Scientist: The target is a DUF924-domain-containing protein, with this sequence: MCVVSHSKRFAPTLEAIRSAGVTSGSEVLSAVGPLTDPCDWMSLIILLDQIPRNCYRGDAARVVFTVFDPLAQDVALAAMAAGVPDGEPQIRWRFAYRSWFYMPLMHSEDAATHDKAVAEYEKMLADVKSLLPADGDGSRTSSSAAAAGEDDEYKAGAREVVRADVEAATKLAGMSLEFEKKHYDIIKRFGRYPHRNKAMGREPTKEEVEYLANGGETFSQ

The starting minibinder is: GDDDAEIFIQQIRVIIEAIKKVMAAYTFEVQDKFYNEYDPDDEEDREKMVEELLELVKEVMGEEFDNLPEDDDPLTLNKALVVDVAKVFLFPID

The predicted pose of the binder on its target:
């Protein structure tokens, strides 16, 4: 329902990016200037990865897959090379922020990119688990000594949040990893996303036709 | 020309700022709460999610939110842009 209202607001900006003819994330980064706030990286990734999906639907989604997804992937990889999210505590320990950096990798049709995405989601889940109370030990001892001596404010804050609801924290991080694995299973099987074939003008294989006809995953597309 | 490029860059920066404001409120805990309480396929629930997230954005921004323009000018951070960005976060597309 609300997708149309999103397209009216964002479409002029997205069409300007398209008409500029940029073909790499480095061109986008040069145009917007230095990203001194680590959260600017996250925001640019969302602008390139999510907002086009809201604006280009149906057959127009080809623009998402051919123009914006490569830019978002370039920017996400450039962020990682610059040490964001892992080297920036305000992103690393804010898992809702951190997961956006991996979404462009998940949208790739390249298997090596998915190997990286799985590894990154696994590292995030491991970071969440590292904040849990130690098994079978007195929680008072762990929280007072280790937290005070080693944690920045973001890690300490994340520990408080995780420990306030251990099930929610591990569930959300685990769901993110499983969602990536669902994406990667499709790439392992077909080498591409069959649900994109129509928008991309790609001739489907018989196996892909059968997959989609028998309830194959389209991620609501 | 050059004016068009400057306008384009400013539009990007304004959207980036709106995303940062919404993201500061759309925390891990909020995502879990919404996941458990609301059905994103139900129109009434989607309206409640938007309203609730915007209240959280107002809490995080404080007076800064109240001072945001009502006018829908793509070159300035405004309330309408914040609303539309919140919907992107709440209803992501794969």
């Amino acid at each position: 329902m609300c997708v149309v209202s999103h397209s009216k607001r964002f479409a002029p900006t997205l069409e300007a990016i398209r008409s500029a003819g940029v073909t790499s994330g480095s061109e986008v980064l040069s145009a917007v200037g230095p990203l001194t706030d680590p959260c600017d990286w996250m925001s640019l990734i969302i602008l390139l990865d999510q907002i086009p999906r809201n604006c280009y639907r149906g057959d127009a989604a080809r623009v998402v897959f051919t123009v914006f997804d490569p830019l978002a992937q370039d920017v996400a990889l450039a962020a990682m090379a610059a040490g964001v999210p892992d080297g920036e505590p305000q992103i690393r320990w804010r898992f809702a922020y951190r997961s956006w950096f991996y979404m462009p990798l998940m949208h790739s049709e390249d298997a090596a990119t998915h190997d990286k995405a799985v590894a990154e989601y696994e590292k995030m889940l491991a970071d969440v688990k590292s904040l849990l109370p130690a098994d079978g030990d007195g929680s008072r001892t762990s929280s007072s000594a280790a937290a005070a001596g080693e944690d920045d404010e973001y890690k300490a804050g994340a520990r408080e949040v995780v420990r306030a609801d251990v099930e929610a924290a591990t569930k959300l991080a685990g769901m993110s990893l499983e969602f990536e694995k669902k994406h990667y299973d499709i790439i392992k099987r077909f080498g591409r996303y069959p649900h994109r074939n129509k928008a991309m003008g790609r001739e489907p294989t018989k196996e892909e036709v059968e997959y989609l006809a028998n309830g194959g995953e389209t991620f609501s597309q | 020309g050059d004016d068009d490029a400057e306008i384009f860059i400013q539009q990007i920066r304004v959207i980036i700022e709106a995303i940062k404001k919404v993201m500061a409120a759309y925390t891990f805990e909020v995502q879990d709460k919404f996941y458990n309480e609301y059905d994103p396929d139900d129109e009434e629930d989607r309206e409640k999610m938007v309203e609730e997230l915007l209240e959280l954005v107002k809490e995080v921004m404080g007076e800064e939110f109240d001072n945001l323009p009502e006018d829908d000018d793509p070159l300035t951070l405004n309330k309408a842009l914040v609303v539309d960005v919140a919907k992107v976060f709440l209803f992501p597309i794969d």

Colleague: All structures and binding outcomes here are computational predictions, not measurements.

Scientist: What happens when binder Ile16, in helix 1, changes to Asn?

Colleague: Predicted binding is about the same. Ile16 lies against target Asp40, Ser43 and Leu44, while the polar Asn keeps only Ser43, so the other contacts seem dispensable. The starting design remains the template, the best design so far, on which each variant is built.

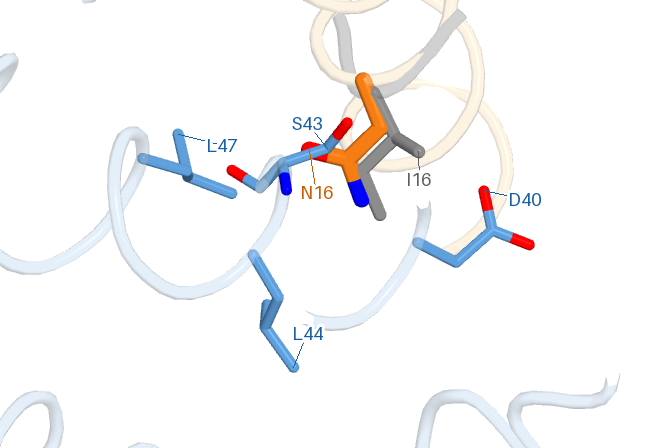
Binder Ile16 to Asn, with the old side chain gray, the new one orange, and target Asp40, Ser43 and Leu44 blue. In every panel, a dashed line is a polar contact in that particular model; only those that persist from model to model count as bonds in the text.

Scientist: And Ile15 to Val in helix 1, with Val88 to Ile in helix 5?

Colleague: The pair leaves predicted binding level with the template. Val15 retains target Phe10, Thr13 and Leu47, and Ile88 adds target Phe10 and Asn54 to the Ile51 contact. Both are conservative hydrophobic swaps, which may explain the tolerance.

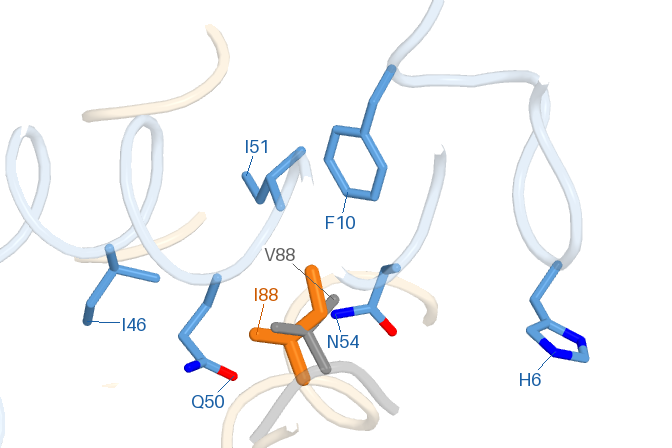
Binder Val88 to Ile, near target Phe10, Ile51 and Asn54.

Scientist: What about Glu43 to Lys, in helix 3?

Colleague: There is no appreciable predicted change. Neither side chain makes a lasting contact with the target, so the charge reversal probably has little to act on.

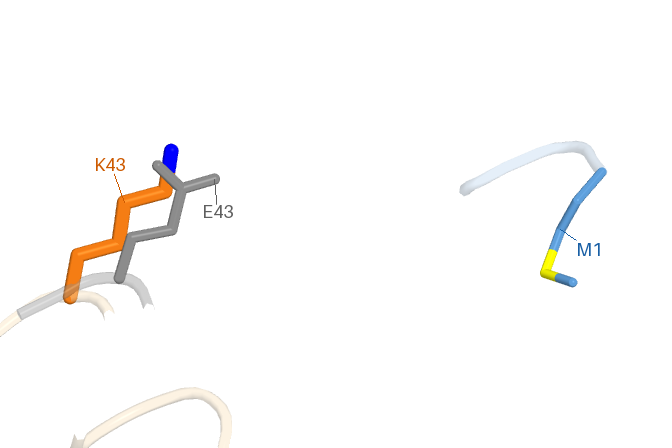
Binder Glu43 to Lys, shown with target Met1.

Scientist: How does Ile93 to Ser fare, in the binder's terminal loop?

Colleague: It is a comparable predicted binder. Ser loses target Asn54 but still touches Arg53 and keeps the backbone hydrogen bond to Gln50, a kind of bond that needs no particular side chain.

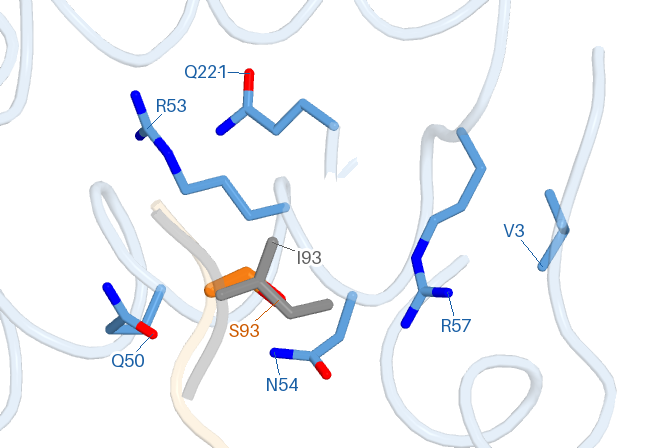
Binder Ile93 to Ser, near target Gln50, Arg53 and Asn54.

Scientist: Suppose we combine Lys20 to Glu in helix 1 with Arg46 to Met in helix 3?

Colleague: Predicted binding holds steady. Lys20 forms salt bridges with target Asp37 and Asp40. Glu puts a negative charge beside both, though it keeps target Cys39 and hydrogen bonds to the Asp40 backbone. Binder position 46 has no stable contact either way. The contacts don't explain why the repulsion costs so little.

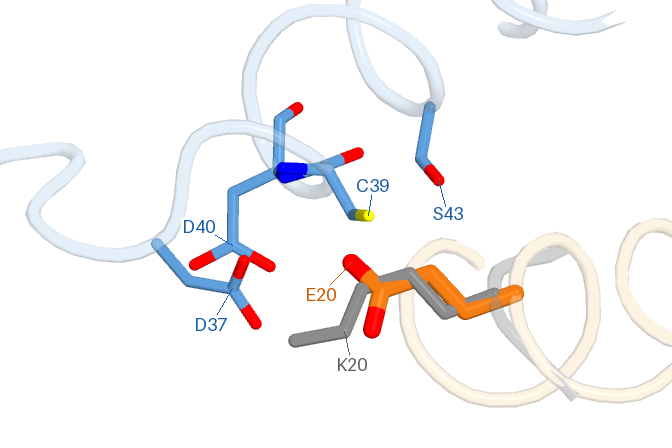
Binder Lys20 to Glu, beside target Asp37, Cys39 and Asp40.

Scientist: What does Ile9 to Lys do, in helix 1?

Colleague: Predicted binding is stronger, and this variant becomes the template. Ile9 only grazes target Ala31, whereas Lys rests against Val32, plausibly using the hydrocarbon stretch of its long side chain. Nearby, binder Phe8 gains target Ala20 and Ala31, and binder Gln11 gains target Thr13, so the benefit may come from how this end of the helix settles.

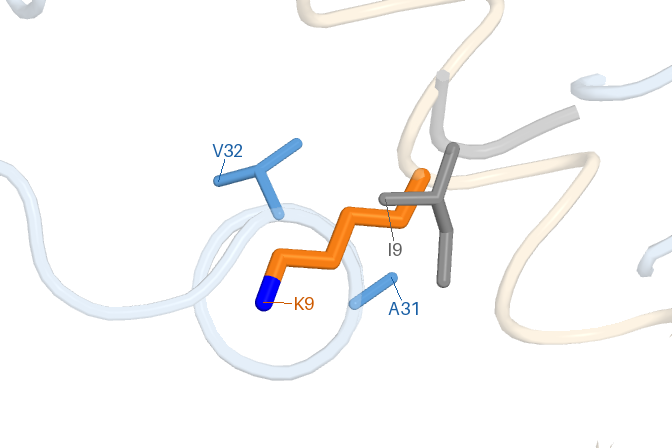
Binder Ile9 to Lys, beside target Ala31 and Val32.

Scientist: And Arg13 to Ala, one turn along?

Colleague: That is neutral for predicted binding. Arg13 hydrogen bonds to the backbone of target Val32, Gly33 and Pro34 and forms a salt bridge with Asp40. Ala gives all of that up, so the contacts don't account for the result. The template keeps Arg.

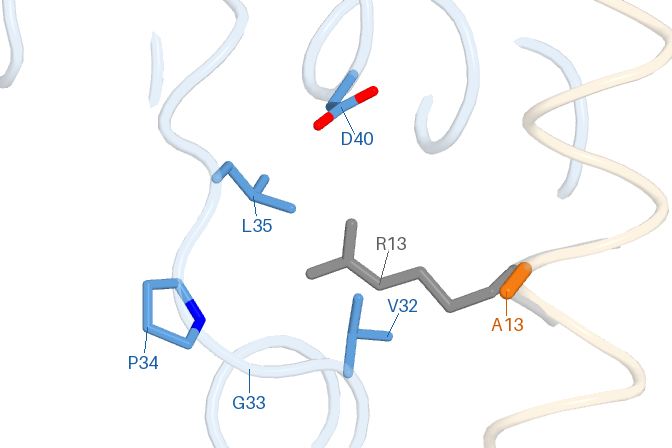
Binder Arg13 to Ala, with target Val32, Gly33, Pro34 and Asp40.

Scientist: How about Ile19 to Val, also in helix 1?

Colleague: Predicted binding hardly moves. The shorter Val no longer reaches target Leu47 but stays against Ser43 and Ile46. A smaller branched hydrophobic residue appears sufficient.

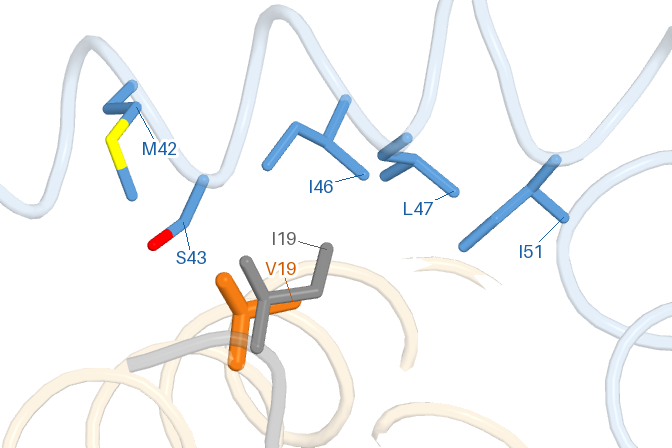
Binder Ile19 to Val, near target Ser43, Ile46 and Leu47.

Scientist: In helix 2, what comes of Tyr35 to Glu?

Colleague: Neither a predicted gain nor a loss. Tyr35 lies against target Lys171 and Met175, while Glu merely brushes Leu172. The aromatic ring seems inessential here.

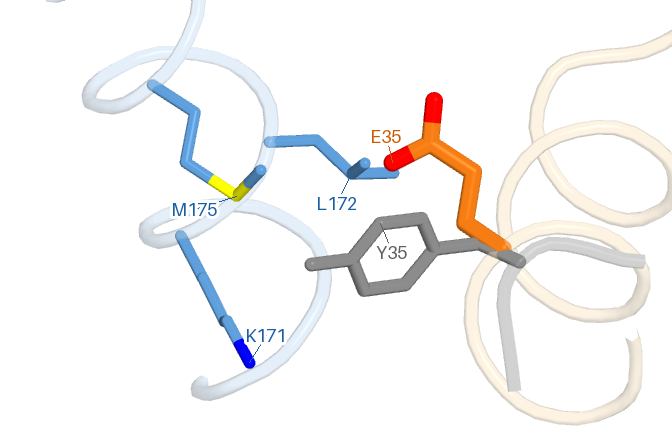
Binder Tyr35 to Glu, near target Lys171, Leu172 and Met175.

Scientist: And Ile19 to His together with Tyr35 to Met?

Colleague: That variant is a poorer predicted binder, so the template stands. His19 keeps target Ser43 and Ile46 but loses Leu47, and Met35 trades target Lys171 and Met175 for Leu172. Val19 also loses Leu47 without penalty, so a likelier cause is a bulky polar ring on a largely hydrophobic patch. Neither change is tested alone, however.

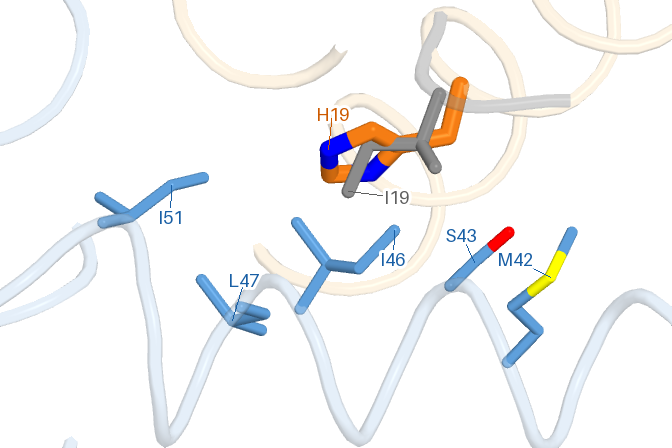
Binder Ile19 to His, near target Ser43, Ile46 and Leu47.

Scientist: What about Ile15 to Tyr?

Colleague: Predicted binding is weaker, and Ile stays. Tyr keeps target Thr13 and Leu47, adds Phe10, and hydrogen bonds to the backbone of Arg9 and Phe10. Those additions don't explain a loss. Since Val is tolerated here in a paired change, the large ring may crowd the helix against the target.

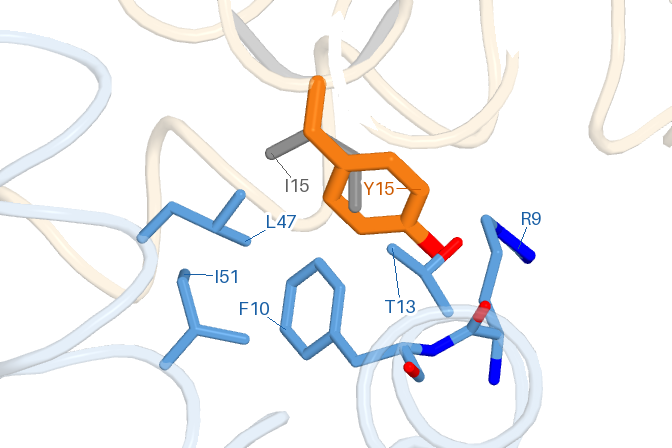
Binder Ile15 to Tyr, among target Arg9, Phe10, Thr13 and Leu47.

Scientist: How does Asp32 to Ile fare, in helix 2?

Colleague: It brings a predicted gain and joins Lys9 in the template. Asp32 touches target Ala168 and Leu172 but sits close to the like charge of Asp165. Ile nestles against target Asp165, Ala169 and Leu172, probably relieving repulsion while suiting the nonpolar neighbors. Binder Asn36 also gains a hydrogen bond to target Asp165.

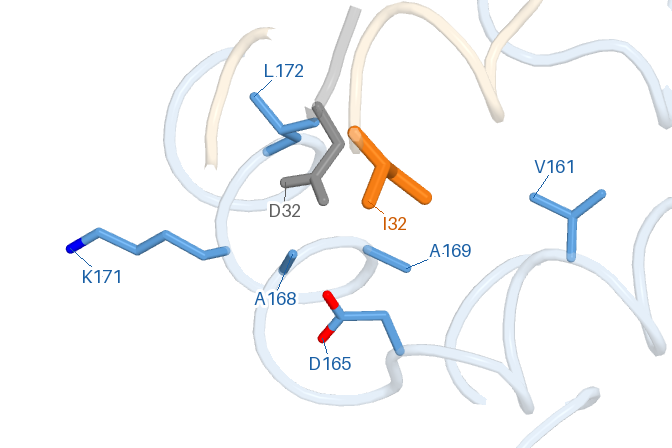
Binder Asp32 to Ile, facing target Asp165, Ala168, Ala169 and Leu172.

Scientist: What happens with Asp94 to Phe, at the binder's C-terminus?

Colleague: Predicted binding is essentially unchanged. Asp94 makes backbone hydrogen bonds to target Arg53 and Gln221, hydrogen bonds to His183, and touches Phe179 and Phe219. Phe instead lies against target Met103 and Phe179. The new hydrophobic contact may just offset the lost polar bonds, and the template keeps Asp.

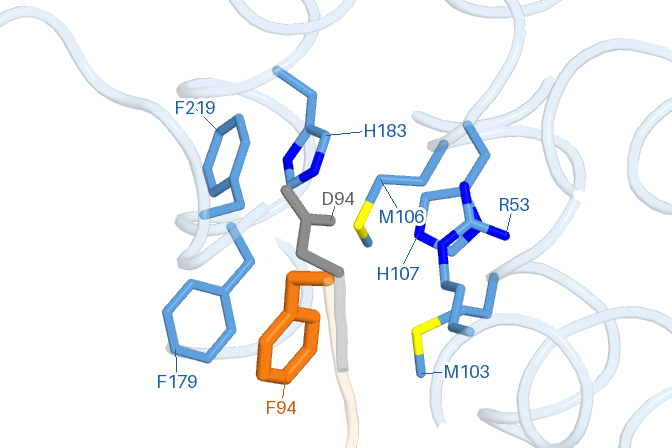
Binder Asp94 to Phe, with target Arg53, Met103, Phe179 and His183.

Scientist: And the reversal, Lys9 to Ile?

Colleague: On this template it is a similar predicted binder. Ile contacts target Ala31 in place of Val32, and binder Arg13 loses its salt bridge to target Asp40. The earlier advantage of Lys may therefore depend on the rest of the design. Lys9 is still carried forward.

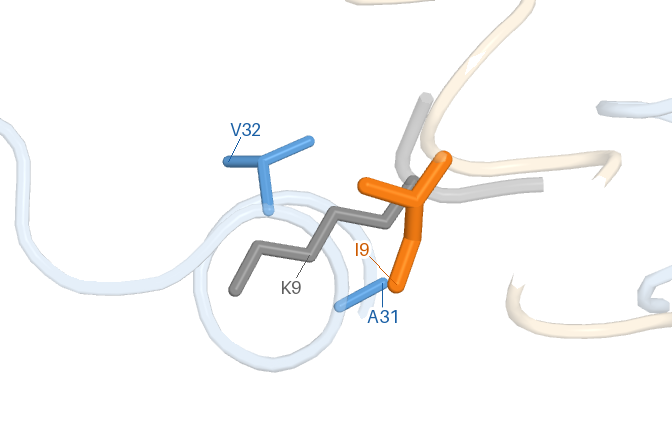
Binder Lys9 to Ile, beside target Ala31 and Val32.

Scientist: What about Phe89 to Ile in helix 5, combined with Asp94 to Phe?

Colleague: This is a better predicted binder, and both changes enter the template. Phe89 presses against target Ile46 and Trp100, which Ile only skims. Phe94 again gives up the hydrogen bonds of Asp, but now reaches target Met106 as well as Met103 and Phe179. Since Phe94 alone is neutral, the smaller residue at 89 may let the tail settle into that hydrophobic patch. Ile89 is not tested alone, so their cooperation is an inference.

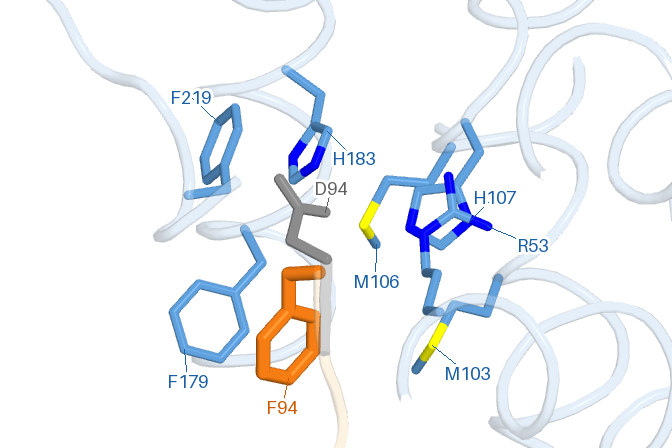
Binder Asp94 to Phe, with target Met103, Met106 and Phe179.

Scientist: Back in helix 1, how do Phe8 to Leu and Gln11 to Leu do together?

Colleague: They match the template in predicted binding. Leu8 keeps target Ala16 and Ile17 but loses Ala20 and Ala31. Leu11 keeps target Thr13 and replaces a hydrogen bond to the Pro12 backbone with nonpolar contact. Leucine seems adequate at both sites, though opposing effects could cancel.

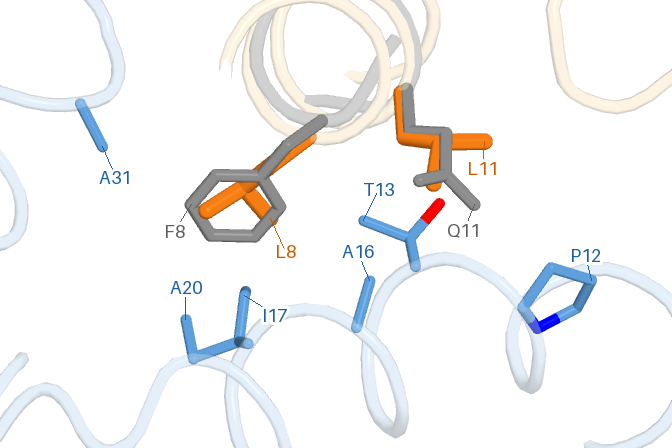
Binder Phe8 to Leu and Gln11 to Leu, near target Pro12, Thr13, Ala16 and Ile17.

Scientist: And Ile15 to Val with Ile19 to Val?

Colleague: No real difference in binding is predicted. Val15 retains target Thr13 and Leu47, while Val19 keeps target Ser43 and Ile46 and lets go of Leu47. This face apparently tolerates trimming when it stays hydrophobic.

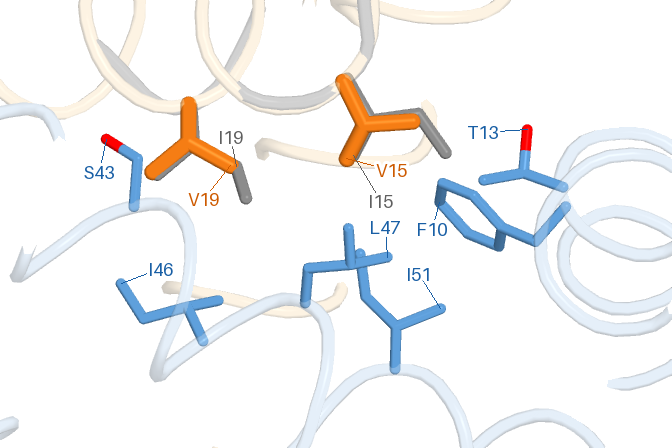
Binder Ile15 to Val and Ile19 to Val, with target Thr13, Ser43, Ile46 and Leu47.

Scientist: What comes of Gln11 to Lys, paired with Ala80 to Ser in helix 5?

Colleague: Predicted binding stays where it is, as does the template. Lys11 touches target Pro12 and Thr13 without the hydrogen bond that Gln makes, and Ser80 meets target Arg9 just as Ala does. Both positions seem permissive.

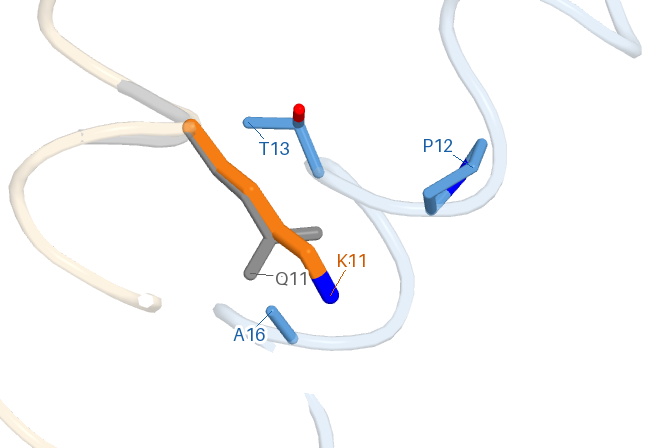
Binder Gln11 to Lys, near target Pro12, Thr13 and Ala16.

Scientist: Which design is best overall?

Colleague: The one carrying Ile9 to Lys, Asp32 to Ile, Phe89 to Ile and Asp94 to Phe. Its predicted binding is far stronger than the starting design's, and its interface is modelled with confidence. Its sequence is: GDDDAEIFKQQIRVIIEAIKKVMAAYTFEVQIKFYNEYDPDDEEDREKMVEELLELVKEVMGEEFDNLPEDDDPLTLNKALVVDVAKVILFPIF

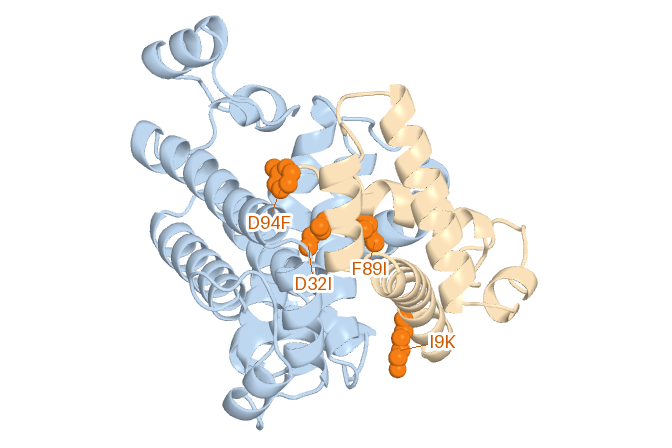
The final complex, with the target pale blue, the binder pale orange, and side chains that differ from the start as orange spheres.

Scientist: So what does this target want from a binder?

Colleague: Along binder helix 1, the predictions favor a hydrophobic face, running from Phe8 and Ile12 near target Ile17, through Ile15 and Ile19 around target Leu47, to Met23 at target Met42 and Tyr97. Binder positions 15 and 19 suit Ile or Val, and Lys9 helps in one background.

In helix 2, they favor nonpolar Ile32, which shares target Ala169 and Leu172 with binder Phe28. In helix 5, binder Leu81, Asp84, Val85 and Val88 cover the area around target Arg9 and Phe10, though their requirements are mostly untested. At the C-terminal end, the predictions favor Ile89 together with an aromatic Phe94 against target Met103, Met106 and Phe179.

They argue against a negative charge at binder position 32 beside target Asp165, a large Tyr at binder position 15, and the binder pairing of His19 with Met35. The salt bridges of binder Arg13 or Lys20 can go with little predicted cost, which suggests that well-fitted nonpolar side chains matter more here than added polar bonds.